# Fitting a minibinder to septicolysin

The surface of Brachyspira septicolysin covered by this binder consisted of an exposed loop and neighboring helices, where hydrophobic side chains lay among charged ones. The binder, a 92-residue miniprotein, met it mainly with its third and fourth helices. All structures and outcomes described here are a model's predictions, plausible but untested by experiment.

Target sequence: MKLGEALLKKDEYVKKIDNLKKRVKNNVVMKEDNENNEDPNDLIKEYIETNNELSDLIMKINNKENTTRLEIGISISEAINIKDKLTREIDIYKSILKEVNSKDFRTAKNELKMKVLINVKDIQNEFDKLSKALNDIDIMIQSANWNTDL

Starting binder: MKKEFSQSALASFTPEELIRELDEIARAIGVSPEELLEEFERSVNDPRRFAEIMRRAEPGASMGMREALYVIYLSGSMPDFVEYLRELLRER

Co-folded model of the target and the binder:
């Protein structure tokens, strides 16, 4: 299967585990006269088996991401880390630009003036550069997910 | 005088640290720092050349410098970065 397919299957296993947990919790205690169609022991067994399969799949995905290199030479794992770092840096620059643009610079005669303590042009420039880098690395990761065999 | 290069990826590096990092990479590859900068300049729009430079740089590059170089390349900032480092080399 493709790495992208394996990532989707991982998400399906996570959802199945969450569903099984809820069903176990709903079926471990019942009134003695209540009819119950789900044996909690069978649900627990299925949960454990599903978790073992998920654990194996995660290990295979992680190993492949660590050993597969993108065109620029970085591994998929390293690229994901850079993507996450860029996302956090873009977030602070976006927040700064939003805050500066939302300030009301109208000043009543007896109020102190608002002062901008950063270089807005430099922040915008950095936001634009990092946004380009994020887009490019994300395209490379997505391409690798669908061109890499697990 | 606008010798400064602004990139968040380099926020933790002083100019002296950047030149030390450049020297270590150049030594690992077996070229002069000036030759290394020519290699980076030639890698613009050539991802395979950039990948080869980064592979050869690996023994001499700190983790922080590697990340910075990838971000600089992906952001299209490599030409400005090379020029900035050339100015720093002239002044040492």
């Amino acid at each position: 299967m493709k790495l992208g397919e394996a990532l989707l299957k991982k998400d399906e296993y996570v959802k199945k585990i969450d569903n099984l947990k809820k069903r176990v919790k709903n079926n471990v205690v019942m009134k003695e006269d209540n009819e119950n169609n789900e044996d909690p022991n069978d649900l627990i067994k299925e949960y454990i088996e599903t978790n073992n399969e998920l654990s194996d799949l995660i290990m295979k995905i992680n190993n492949k991401e660590n050993t597969t290199r993108l065109e620029i030479g970085i591994s998929i794992s390293e690229a994901i880390n850079i993507k996450d770092k860029l996302t956090r840096e873009i977030d602070i620059y976006k927040s700064i630009l939003k805050e500066v643009n939302s300030k009301d610079f109208r000043t009543a005669k007896n109020e102190l003036k608002m002062k901008v303590l950063i270089n807005v042009k430099d922040i915008q420039n950095e936001f634009d550069k990092l946004s380009k880098a994020l887009n490019d690395i994300d395209i490379m990761i997505q391409s690798a997910n669908w061109n890499t065999d697990l | 005088m606008k010798k400064e290069f602004s990139q968040s990826a380099l926020a933790s590096f002083t100019p002296e640290e950047l030149i030390r990092e450049l020297d270590e990479i150049a030594r690992a590859i077996g070229v002069s720092p000036e030759e290394l900068l020519e290699e980076f300049e030639r890698s613009v729009n050539d991802p395979r050349r950039f990948a080869e430079i980064m592979r050869r740089a690996e023994p001499g590059a700190s983790m922080g410098m590697r990340e910075a170089l990838y971000v600089i390349y992906l952001s299209g900032s490599m030409p400005d970065f090379v020029e900035y480092l050339r100015e720093l080399l002239r002044e040492r």

Each mutant was made from the best design so far and compared with it. Swaps always refer to binder positions, and the residues they touched belong to the target.

## The N-terminal loop and helix 4

The first mutant combined S8M, S12G and Y70V. In the binder's N-terminal loop, Ser8 had hydrogen-bonded to the target's Glu89 and Glu126, while Ser12 had no lasting partner. Tyr70, on helix 4, had rested against Ile72 and Ile74. The modelled interaction got stronger, and all three swaps were carried forward. Met8 lay against Tyr93, Gly12 stayed free, Val70 touched Ile74 and Ile82, and the binder's Phe50 now reached Ile72. A compact side chain at 70 may have let the surfaces settle together, though no swap could be credited individually.

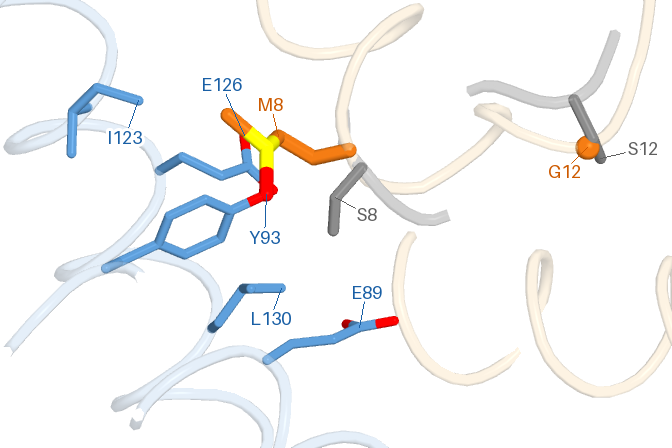
S8M and S12G near the target's Glu89, Tyr93 and Glu126, with old side chains in gray, new ones in orange and target residues in blue. Only one of the repeated predictions is pictured each time, with dashes for its possible hydrogen bonds; the description keeps to bonds found in a majority of the models.

E67I replaced a helix 4 glutamate that hydrogen-bonded to the target's Asn81, touched Ile82 and formed a salt bridge with Lys85. Predicted affinity hardly moved, and the swap was not kept. Ile67 leaned on Ile82 and Lys85, so nonpolar contact perhaps made up for the lost polar bonds.

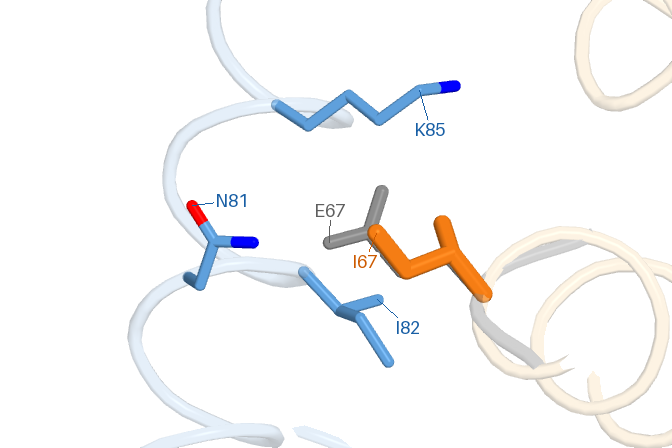
E67I beside the target's Asn81, Ile82 and Lys85.

## Helices 3 and 4 across the target's loop and helices

F50Y, E58Y and L74S came together. On helix 3, Phe50 had touched the target's Ile72 and Glu58 had paired with Arg69. On helix 4, Leu74 had contacted Ile72, Ala133 and Ile137, with a backbone hydrogen bond to Lys132. This mutant scored below the best design so far. Tyr50 kept its partner and Tyr58 hydrogen-bonded to Arg69 and Glu78, but Ser74 touched only Ala133. Losing leucine's hydrophobic cover may have outweighed the gains.

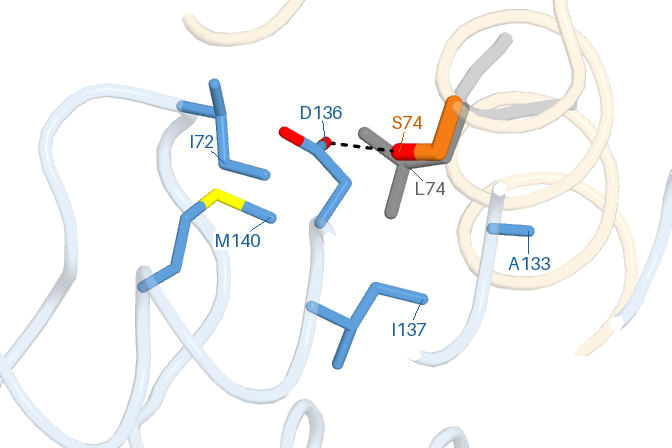
L74S among the target's Ile72, Ala133 and Ile137.

R66E reversed the charge of a helix 4 arginine that formed a salt bridge with the target's Glu78 while lying near Arg69. The swap was predicted to impair binding. Glu66 sat close to Glu78, probably turning attraction into repulsion.

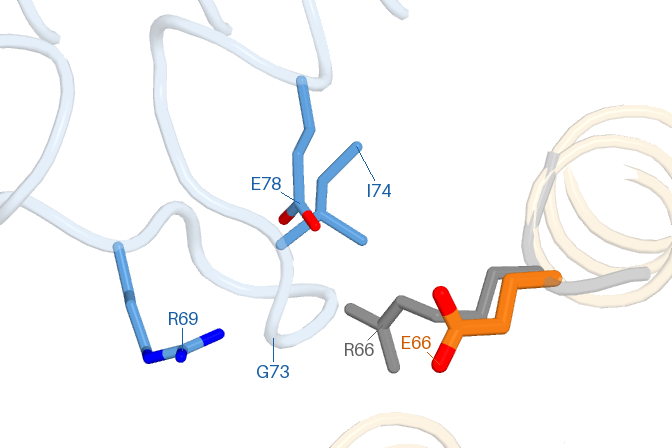
R66E near the target's Arg69 and Glu78.

V71L enlarged a helix 4 valine that rested on the target's Leu86. The calculation disfavored it. Leu71 reached Ile82 as well as Leu86, so the contacts alone did not explain the loss.

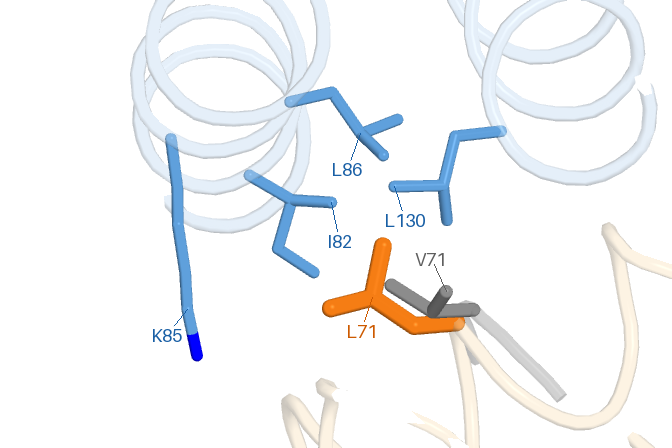
V71L facing the target's Ile82 and Leu86.

F50I, A51V and R66D altered two helix 3 residues that touched the target's Ile72, along with the arginine paired with Glu78. Predicted affinity fell sharply. The model could no longer place the binder reliably, leaving no new contacts to interpret.

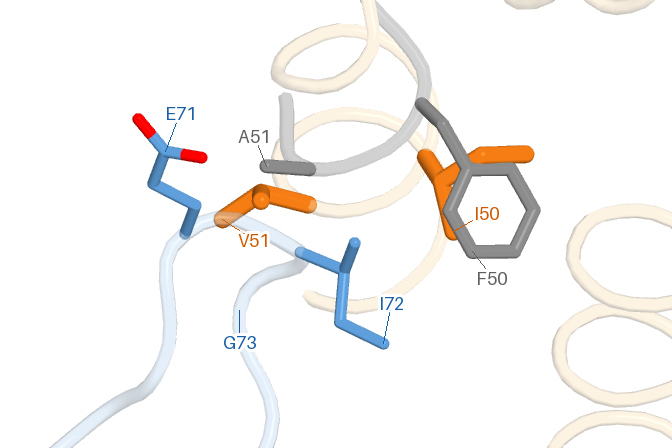
A51V and F50I by the target's Glu71, Ile72 and Gly73.

V70F put a ring in place of the valine lying against the target's Ile74 and Ile82. The modelled interaction got weaker. Phe70 touched Ile72 and Ile74, much as the original tyrosine had, and the binder's Phe50 lost hold of Ile72. An aromatic ring at 70 seemed to compete with Phe50 for that partner.

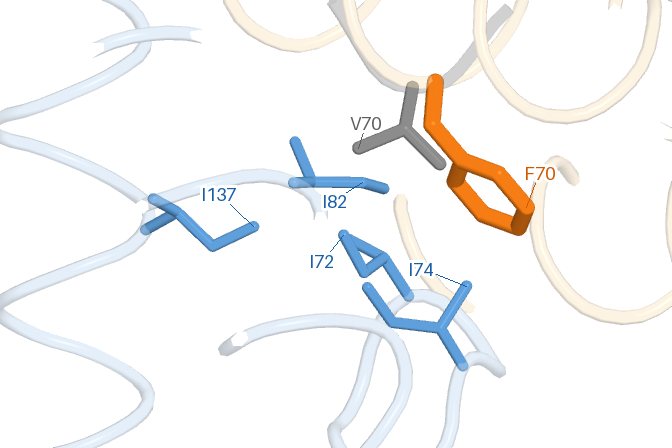
V70F among the target's Ile72, Ile74 and Ile82.

## Around the target's Ile72

F50V, Y73L and L74F changed three binder residues that all touched the target's Ile72, with Leu74 also covering Ala133 and Ile137. The mutant scored far below the best design so far. Val50 and Leu73 had no stable partners, while Phe74 extended to Asp136 and Met140. Stripping contacts from Ile72 and adding bulk at 74 could both have contributed.

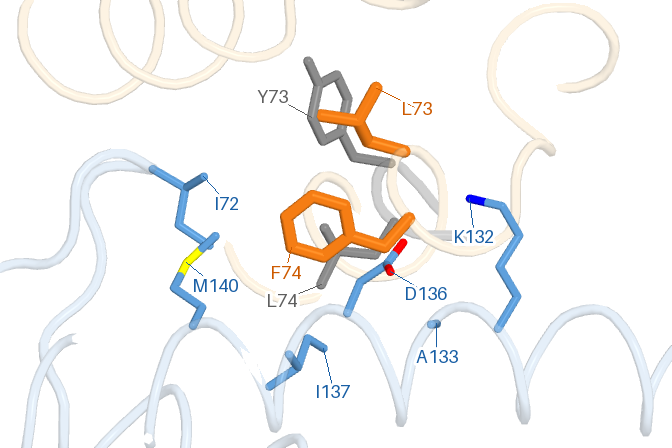
L74F and Y73L near the target's Ile72, Ala133, Asp136 and Met140.

A51G removed the helix 3 methyl group that pressed on the target's Ile72. This was predicted to improve binding, and the mutant became the best design so far. Gly51 only grazed Glu71, Ile72 and Gly73, but the binder's Arg48 now met Glu71 and its Arg55 met Arg69. Met8 gained a backbone hydrogen bond to Glu126, while Leu74 let go of Ile72. Glycine usually destabilizes a helix, but here it may have allowed a closer approach to the target's loop.

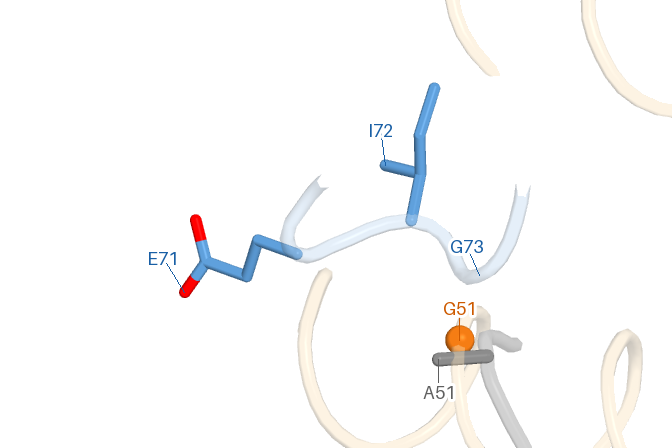
A51G opposite the target's Glu71, Ile72 and Gly73.

L74Y replaced the leucine that sat on the target's Ala133 and Ile137 and bonded through its backbone to Lys132. The calculation strongly disfavored it. Tyr74 kept those contacts and added Ile72, Asp136 and Met140. The ring may have been too large to fit comfortably, despite touching more of the target.

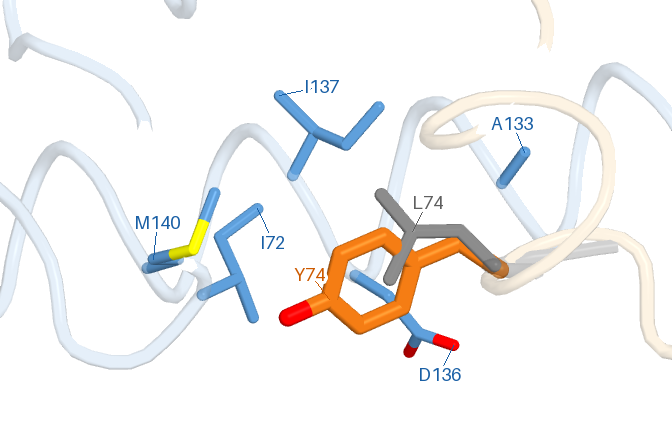
L74Y with the target's Ala133, Asp136, Ile137 and Met140.

## The charged patch and the face of helix 4

F50Q, R66L and E67D changed the binder's partners for the target's Ile72, Glu78 and Lys85, respectively. The modelled interaction got much weaker. Gln50 only brushed Ile72, Leu66 found no regular partner, and the shorter Asp67 lay near the like-charged Glu78. Losing both salt bridges along with hydrophobic contact was a plausible cause.

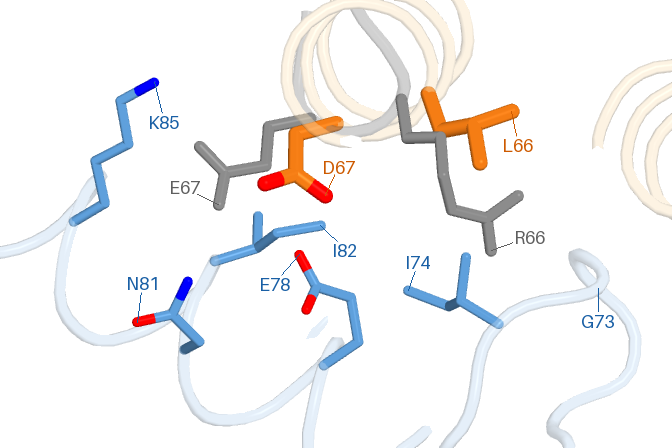
E67D and R66L near the target's Glu78, Asn81 and Lys85.

E4A, V71I and Y73F affected a loop glutamate with no consistent contact, the valine on the target's Leu86, and a tyrosine that now just skimmed Ile72. The mutant scored level with the best design so far and was set aside. Ala4 stayed free, Ile71 added Ile82 and Phe73 settled against Ile72, while the binder's Glu67 lost its hydrogen bond to Asn81. Small gains and losses may have cancelled.

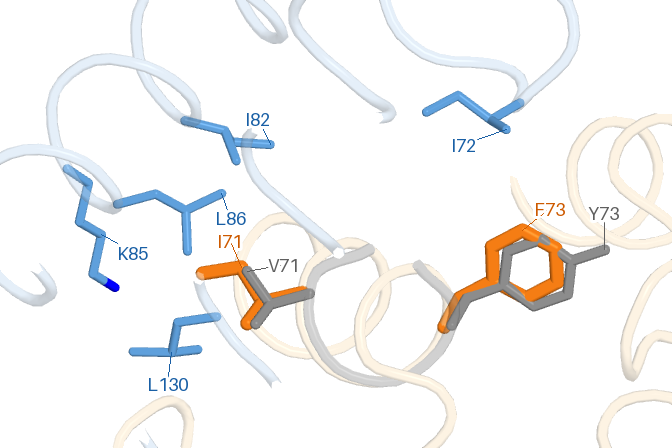
V71I and Y73F with the target's Ile72, Ile82 and Leu86.

L74F, this time alone, again replaced the leucine over the target's Ala133 and Ile137. Predicted affinity fell, though less than with tyrosine. Phe74 made the same extra contacts with Ile72, Asp136 and Met140. Ring bulk therefore seemed costly in itself, and tyrosine's hydroxyl perhaps added a further penalty.

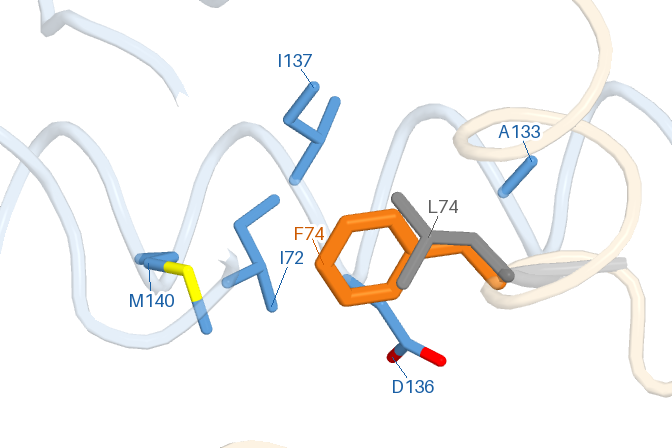
L74F beside the target's Ala133, Asp136, Ile137 and Met140.

## The target's loop and the Leu86 patch

Before Q7Y, F50D and R55Q, the binder's Gln7 had lightly touched the target's Glu126 and Leu130, Phe50 had covered Ile72, and Arg55 had lain along Arg69. The swaps were predicted to impair binding severely. Tyr7 met Leu130 and Gln55 touched Arg69 and Gly73, but Asp50 scarcely reached Ile72, and Met8 came away from Glu126. A carboxylate facing isoleucine was a likely liability, though it was not tested alone.

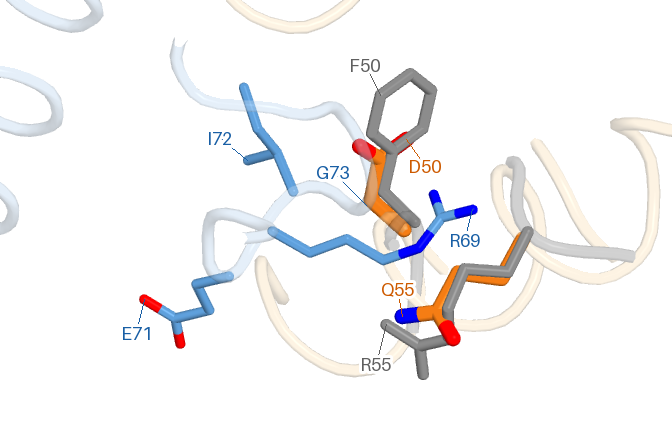
R55Q and F50D along the target's Arg69, Glu71, Ile72 and Gly73.

V71I, by itself, added a carbon to the valine on the target's Leu86. The calculation showed no preference, and valine stayed. Ile71 reached Ile82 too, and the binder's Glu67 again lost its bond to Asn81. Since leucine had the same partners yet fared worse, the branching near the backbone shared by valine and isoleucine may have suited this spot.

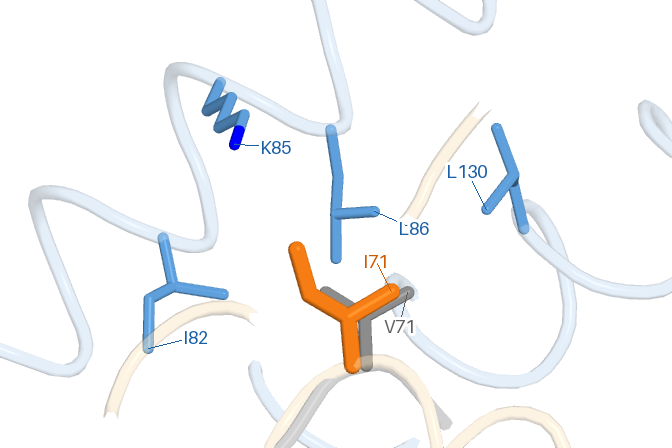
V71I facing the target's Ile82 and Leu86.

F50Y, E58N and V71A altered the ring on the target's Ile72, the glutamate paired with Arg69, and the valine on Leu86. Predicted affinity dropped steeply. Tyr50 still touched Ile72, but Asn58 had no steady partner and Ala71 hardly reached Leu86 or Ala133. The missing salt bridge and an underfilled hydrophobic patch may both have mattered.

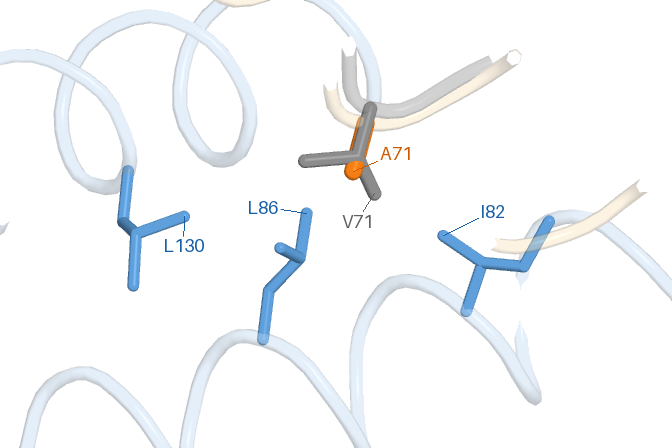
V71A near the target's Ile82, Leu86 and Leu130.

F50I alone exchanged the ring covering the target's Ile72 for a branched side chain. It scored below the best design so far. Ile50 still touched Ile72, so the contacts gave no clear reason, although a broad ring may have covered it better.

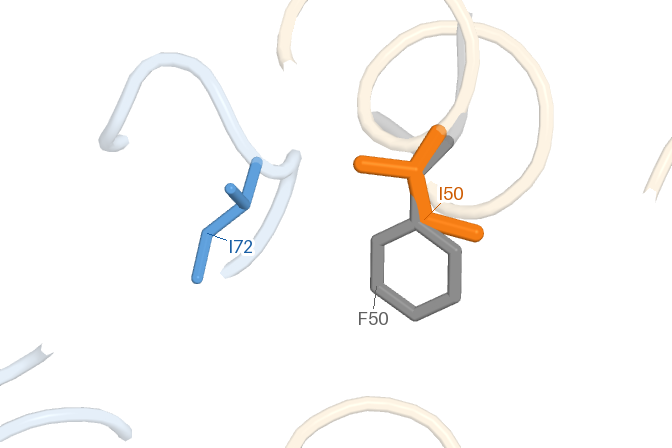
F50I against the target's Ile72.

P47H, F50V and S75Y replaced binder residues resting on the target's Glu71, Ile72 and Lys129, respectively. The mutant was heavily disfavored by the calculation. No dependable binding arrangement emerged, so the loss could not be traced to any one swap.

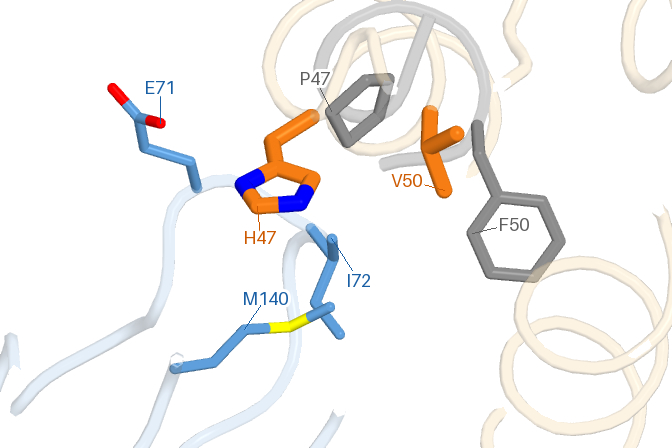
P47H and F50V near the target's Glu71, Ile72 and Met140.

## What this surface wants

The best design overall carried S8M, S12G, A51G and Y70V. It scored far above the start, and the model was confident of its interface.

Final binder: MKKEFSQMALAGFTPEELIRELDEIARAIGVSPEELLEEFERSVNDPRRFGEIMRRAEPGASMGMREALVVIYLSGSMPDFVEYLRELLRER

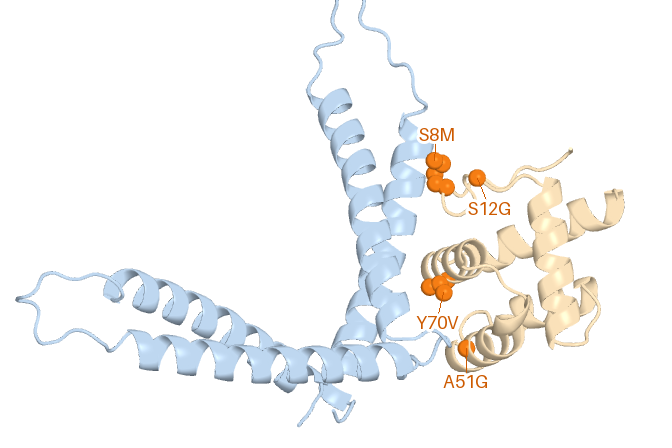
The final complex, with the target in pale blue, the binder in pale orange and the side chains that differ from the start as orange spheres.

The predictions favored a hydrophobic center with carefully sized side chains. That meant phenylalanine at binder position 50 over the target's Ile72, glycine beside it at 51, and a compact valine at 70 against Ile74 and Ile82. Valine or isoleucine suited position 71 over Leu86, and leucine suited 74 over Ala133 and Ile137.

Around that center, the calculation favored Arg66 opposite the target's Glu78. The binder's Glu58 paired with Arg69 and its Met8 lay against Glu126, though neither was tested alone. Position 67 accepted glutamate or isoleucine beside Lys85.

The predictions argued against aromatic rings at 70 or 74, leucine at 71, a negative charge at 66, and giving up Phe50. Touching more of this target did not by itself raise predicted affinity.